# Side-chain replacements in a minibinder against Aquimarina acylphosphatase

A loop tryptophan was the most distinctive residue of the site on this acylphosphatase from Aquimarina. It followed a glycine and a valine and led into a helix bearing an arginine and a lysine, while another loop presented a phenylalanine.

Target sequence: MTKHYNITVKGIVQGVWYRKNTLEKAKQLNINGFVMNMPNGDVYVEAEGTSKQLNDLLEWCATGPEFAQVDTVSFEESHMKSFTDFEIRH

Starting design, an 87-residue minibinder: RLSKLSRRRLRRRIYKKIRELRRLMKKLEELIERGASAEEIKRAIREIHEVFKKLYKEVRESGDEEFWEIYQYLSDLIDDLFEKIRR

A model of the two together, with the target as the first chain:
Amino acid sequence: MTKHYNITVKGIVQGVWYRKNTLEKAKQLNINGFVMNMPNGDVYVEAEGTSKQLNDLLEWCATGPEFAQVDTVSFEESHMKSFTDFEIRH
Amino acid sequence: RLSKLSRRRLRRRIYKKIRELRRLMKKLEELIERGASAEEIKRAIREIHEVFKKLYKEVRESGDEEFWEIYQYLSDLIDDLFEKIRR
Repeated sequence: MTKHYNITVKGIVQGVWYRKNTLEKAKQLNINGFVMNMPNGDVYVEAEGTSKQLNDLLEWCATGPEFAQVDTVSFEESHMKSFTDFEIRH
Repeated sequence: RLSKLSRRRLRRRIYKKIRELRRLMKKLEELIERGASAEEIKRAIREIHEVFKKLYKEVRESGDEEFWEIYQYLSDLIDDLFEKIRR
């Protein structure tokens, strides 16, 4: 069963190639959705997949790429938007 | 809420780090173009991240939307530079 998560990543997460690595991880996990930088320094992700796929993504988000310093990862379940790919949004 | 004097000092530190960061990014660009060693490139990347980490903390402390816009812009430029290296 596919679910939709809205994910917020706080910390030093912009300018560390976080979005590109999220895209790569989402593709590895067969997750659709998007990732973007927020004006307050956060990274925001909407992701659709199975519970297993989404939990794997959340686990990765807490670590992030080498130069990221992730303070928190929070999420909430929301309505399906039925994304067909994973993209970086600006 | 910061006092007027503290806010002015913080803004000066932020501008100084923005200028330093731009200089370091240009240095990295030049290293990439001339085919510098992996060691030189790694040092330049670390310098950028050290300044960028300090900038993040100061911009967050400021709460200033204009500085967040600059921070996000610089973040995009840094990501673009790193993509050139990772090819």

The binder met the target with its second and third helices. Helix 2 lay against target G11, I12, Q14, G15 and F67, and helix 3 ran along Q14 to K20 and the segment from N37 to G41. Each trial was made on the best design so far, called the parent, and compared with it. All structures and binding effects were predicted by computation, and none was measured experimentally.

## Trial 1: F52Y, S75A and R86K

Together, F52Y, S75A and R86K lowered predicted affinity. Binder Y52 still lay against target Q14 and G15, and A75 kept the serine's contact with Q14. Binder R86 had grazed target W17, whereas K86 sat near the positive charge of target K20. That repulsion may have outweighed a new salt bridge from binder R60 to target D71, but the replacements were not separated.

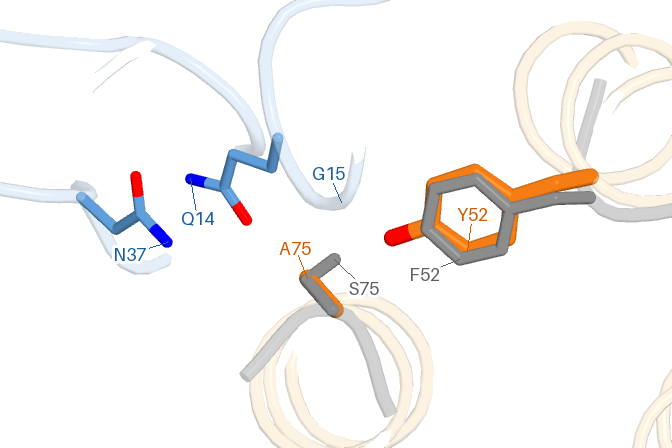
Binder S75A and F52Y are shown near target Q14, G15 and N37, with old side chains in gray, new ones in orange and target residues in blue. The close-ups each come from a single predicted structure, whose polar contacts are dashed; the discussion ignores those that don't recur across predictions.

## Trial 2: K53R, D76S and E83L

Predicted binding was far weaker with K53R, D76S and E83L. In the parent, binder K53 rested on target I12, while D76 and E83 formed salt bridges with target R19 and K20, respectively. The variant could not be placed reliably on the target. Removing acids that faced a basic patch was a plausible cause, although K53R may have contributed.

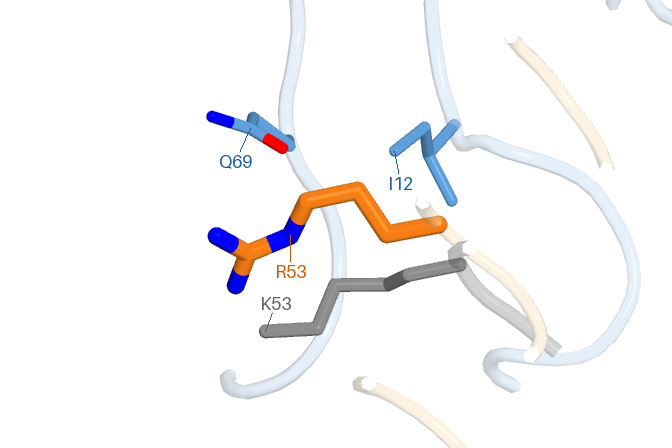
Binder K53R is shown with target I12 and Q69.

## Trial 3: D76G

With D76G alone, predicted affinity decreased. Glycine gave up the salt bridge to target R19, and binder D79 lost its packing against target W17, although binder R60 paired with target D71. The missing charge probably mattered, and the flexibility of glycine may also have loosened helix 3.

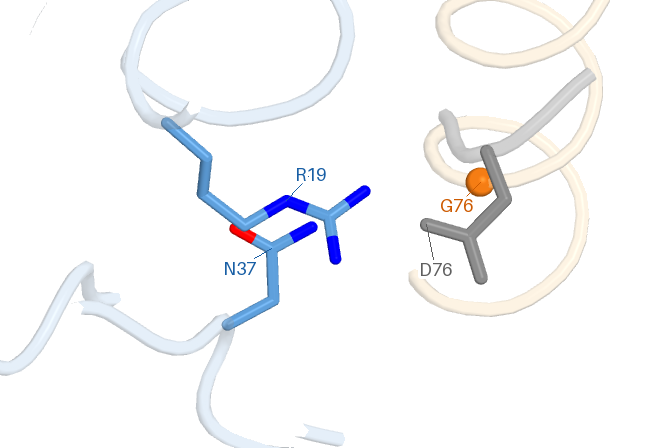
Binder D76G is shown with target R19 and N37.

## Trial 4: Q72S

The replacement Q72S left predicted affinity about the same. On helix 3, the glutamine had lain against target N37 and hydrogen-bonded to its backbone. The shorter serine bonded to target Q14 instead, and binder R60 gained a salt bridge to target D71. These exchanges apparently balanced, and the parent was kept.

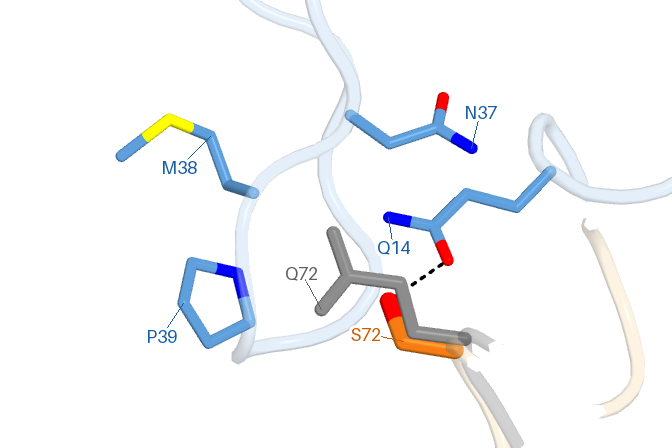
Binder Q72S appears beside target Q14, N37, M38 and P39.

## Trial 5: R60G, S75A and F82A

Combining R60G, S75A and F82A decreased predicted affinity sharply. Binder R60 had only brushed target D71, S75 had contacted Q14, and F82 had lightly touched G15 and W17. No dependable bound arrangement emerged for the variant. These modest contacts did not readily explain so large a loss, though a glycine in helix 2 or a missing ring on helix 3 could have unsettled the binder.

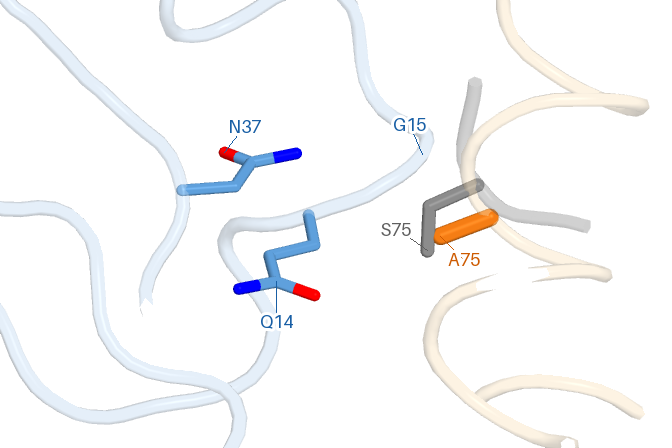
Binder S75A appears beside target Q14, G15 and N37.

## Trial 6: H49A

The single replacement H49A made predicted binding much weaker. The histidine on helix 2 had rested against target F67, and without it the binder's placement became uncertain. A methyl group presumably could not substitute for the broad imidazole ring against this aromatic side chain.

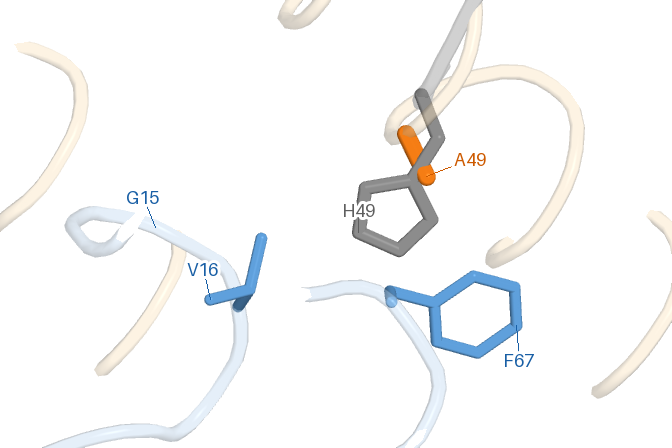
Binder H49A is drawn with target G15, V16 and F67.

## Trial 7: K53L

Predicted affinity was far lower for K53L. The lysine on helix 2 had lain against target I12, and the variant had no reliable binding geometry. Leucine might seem a natural partner for isoleucine, so the contacts did not explain the result. Its branched shape may have fitted poorly where a slender, flexible chain had been.

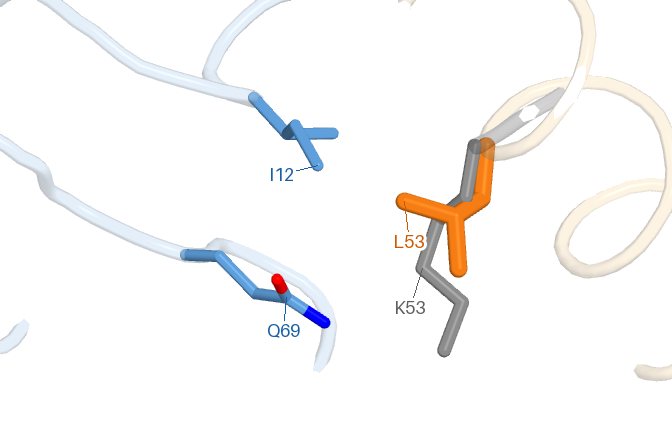
Binder K53L is drawn with target I12 and Q69.

## Trial 8: Y71F

Y71F, which removed a hydroxyl from helix 3, weakened predicted binding. The tyrosine had skimmed target I12 and Q14, whereas phenylalanine skimmed only Q14. Farther along, binder E83 lost its salt bridge to target K20 and binder R86 gained one to target E24. The hydroxyl may therefore have influenced how the helix sat.

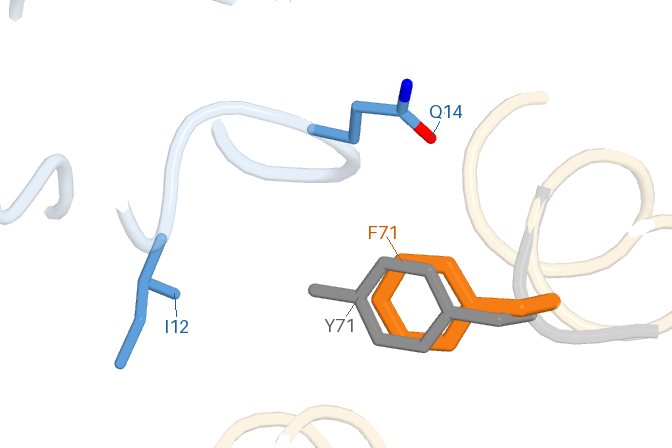
Binder Y71F is shown near target I12 and Q14.

## Trial 9: D79Q

A large decrease in predicted affinity followed D79Q. The aspartate on helix 3 had nestled against target G15 and W17, hydrogen-bonded to the backbone of V16 and W17, and formed a salt bridge with R19. With glutamine, the complex could not be modelled confidently. A short carboxylate can accept backbone hydrogen bonds while pairing with arginine, a role the longer, neutral amide probably could not fill.

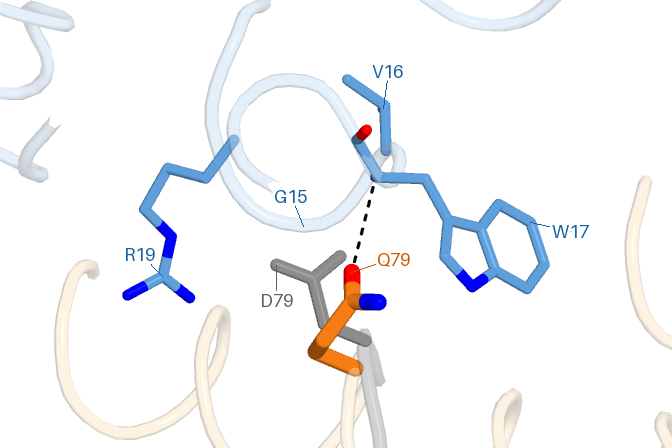
Binder D79Q is shown among target G15, V16, W17 and R19.

## Trial 10: R86L

Predicted affinity was essentially unchanged by R86L, which was not carried forward. The arginine at the end of helix 3 had made only glancing contact with target W17, and leucine made no lasting contact. Neither side chain seemed to contribute much.

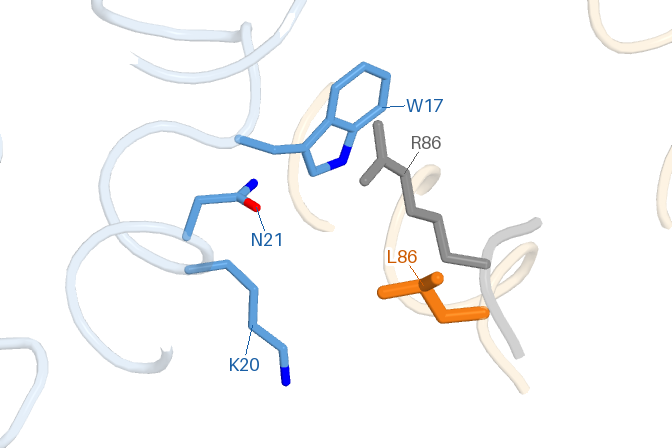
Binder R86L appears with target W17, K20 and N21.

## Trial 11: F52A, R60V and E83D

With F52A, R60V and E83D, predicted binding became much weaker. Binder F52 had covered target Q14 and G15, R60 had just reached D71, and E83 had paired with K20. The variant found no well-defined position on the target. Loss of the aromatic cover or the shorter reach of aspartate could have been responsible, but neither was tested alone.

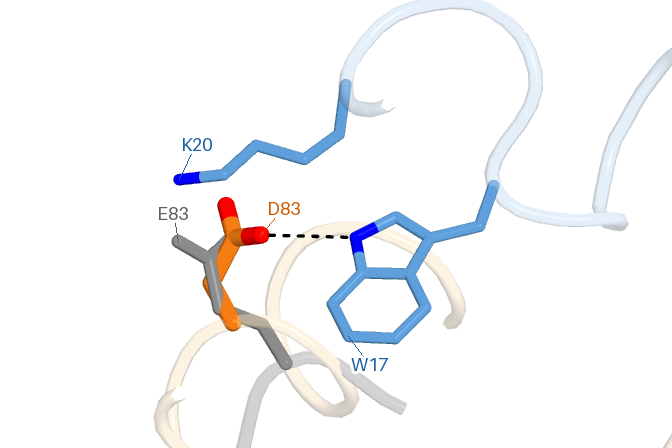
Binder E83D appears with target W17 and K20.

## Trial 12: D76Y

D76Y gave lower predicted affinity. It removed the carboxylate that had paired with target R19, and the bound arrangement became uncertain. Since both tiny glycine and bulky tyrosine fared worse here, the lost negative charge was the simplest shared explanation.

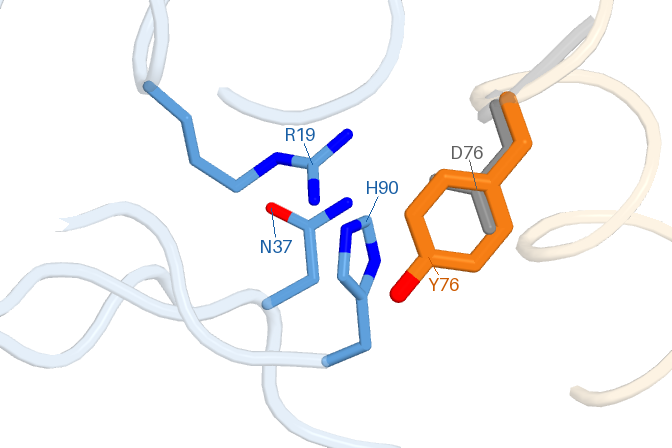
Binder D76Y is drawn near target R19, N37 and H90.

## Trial 13: R86Y

Predicted affinity increased with R86Y. Where arginine had only grazed target W17, tyrosine packed against it. Leucine had brought no gain at this position, which suggested that a broad aromatic ring suited the indole better than hydrophobicity alone. This variant replaced the starting design as the parent.

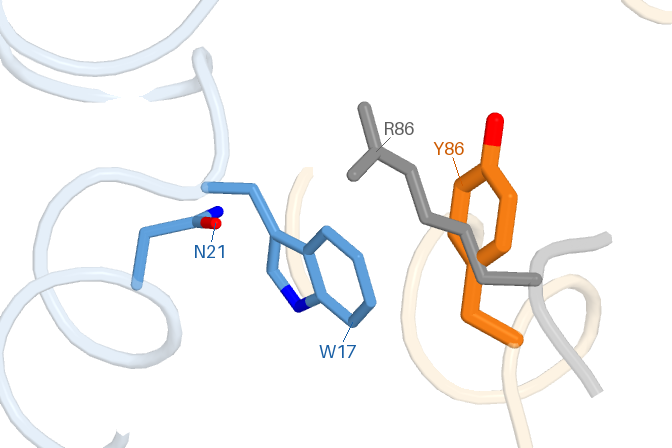
Binder R86Y is drawn near target W17 and N21.

## Trial 14: I45L

Added to the R86Y parent, I45L made predicted binding far stronger. Both isomers contacted target F67 from helix 2, but with leucine, binder F82 also packed against F67 and binder Q72 gained a hydrogen bond to the backbone of target M38. Binder D79 lost its packing against target G15. Moving the side-chain branch outward may have let both helices seat better, and the replacement was carried forward.

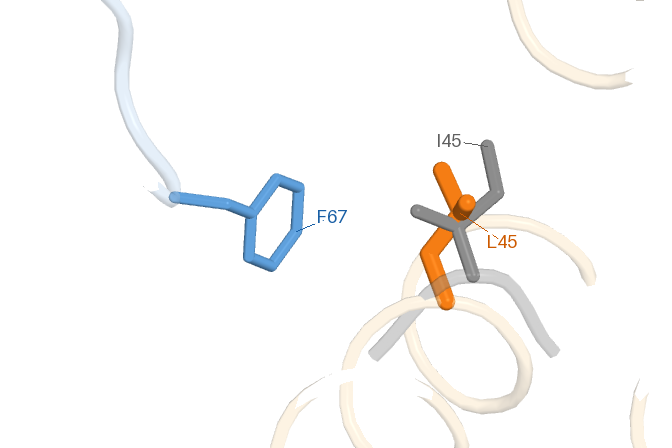
Binder I45L is shown beside target F67.

## Trial 15: W68Y, Y71V and D76E

The helix 3 replacements W68Y, Y71V and D76E greatly lowered predicted affinity. Binder W68 had covered target N40 and G41, whereas Y68 scarcely reached P39. Binder V71 lost the tyrosine's light contact with target I12 and Q14, but E76 preserved the salt bridge to R19. On helix 2, H49 lost a hydrogen bond to the backbone of target G15, and F52 came away from target Q14 and G15. Shrinking the aromatic residues may have shifted the whole binder, though no single replacement could be blamed. The parent was kept.

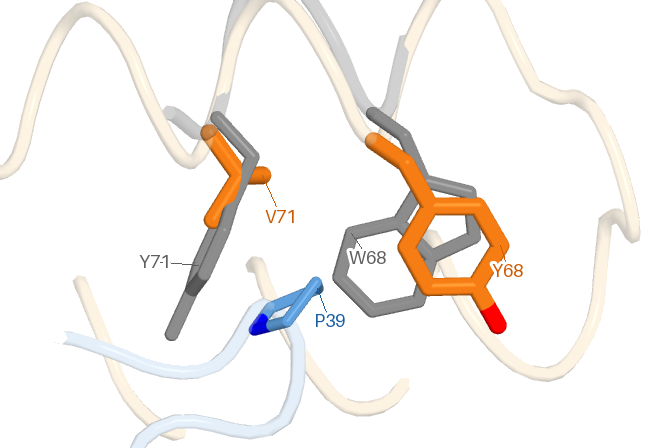
Binder W68Y and Y71V are shown with target P39, with the old binder superimposed on the new pose.

## Trial 16: K42H, K53A and S75A

Predicted affinity was higher with K42H, K53A and S75A. On helix 2, K42 had formed a salt bridge with target E66 and contacted F67, whereas H42 hydrogen-bonded to E66 and packed against both. Binder A53 only brushed target I12 and Q69, where lysine had rested on I12. Binder A75 kept the contact with target Q14, and D79 regained its packing against target G15. The histidine's fit may have helped, but its effect was not isolated. All three replacements entered the parent.

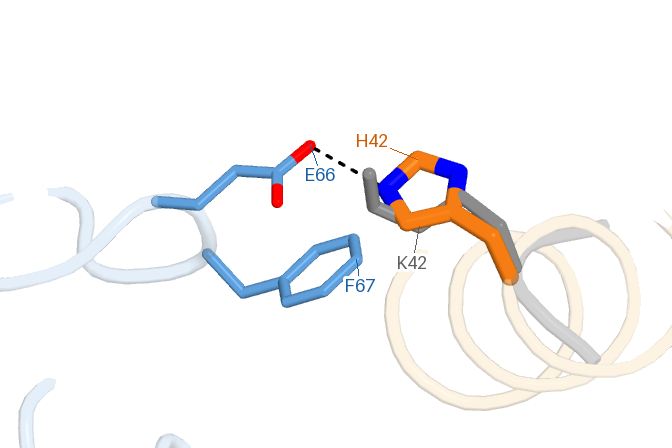
Binder K42H is shown beside target E66 and F67.

## Trial 17: Y15H

Y15H made no appreciable difference to predicted affinity. Neither side chain at this helix 1 position held a persistent contact with the target, consistent with a location outside the interface. The replacement was not retained.

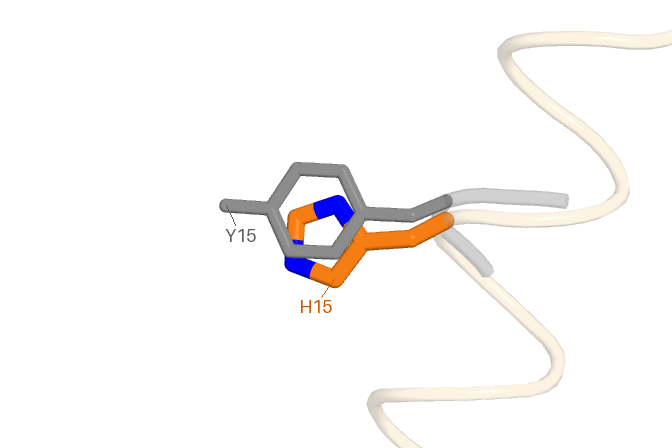
Binder Y15H is shown with no target residue near enough to be drawn.

## The design carrying K42H, I45L, K53A, S75A and R86Y

The design from trial 16 was the best overall. Its predicted affinity was far higher than that of the starting design, and its interface was modelled with confidence.

Final sequence: RLSKLSRRRLRRRIYKKIRELRRLMKKLEELIERGASAEEIHRALREIHEVFAKLYKEVRESGDEEFWEIYQYLADLIDDLFEKIYR

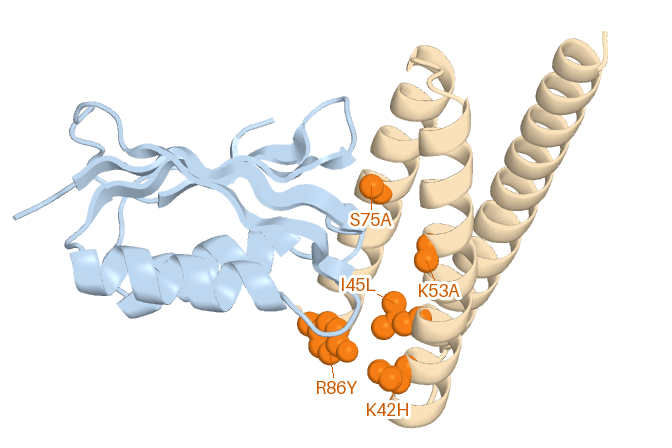
The whole final complex is shown with the target in pale blue, the binder in pale orange and the side chains that differ from the start as orange spheres.

## What the predictions favored

The predictions favored acidic side chains facing the target's G15 to W17 loop and R19. Binder position 79 called for an aspartate that engaged both the loop backbone and the arginine, supported by another aspartate at 76. Around target W17, they favored an aromatic ring at binder position 86, alongside F82 and E83. In the final complex, E83 hydrogen-bonded to W17 rather than pairing with target K20.

Target F67 appeared to reward close shape matching, with leucine preferred to isoleucine at binder position 45 and histidine to alanine at 49. Binder H42, R46 and F82 completed that cluster. Elsewhere, large aromatic side chains covered the target's glycines, with binder F52 on G15, Y56 on G11 and W68 on G41, although none was tested alone. Binder position 72 tolerated a smaller polar residue, and alanine was accepted at 53 and 75 in combination with H42.

The predictions argued against neutralizing binder D76 or D79, trimming H49 to alanine, placing leucine at 53 or removing the hydroxyl of Y71. They also disfavored every combination that shrank the binder's aromatic side chains at the interface.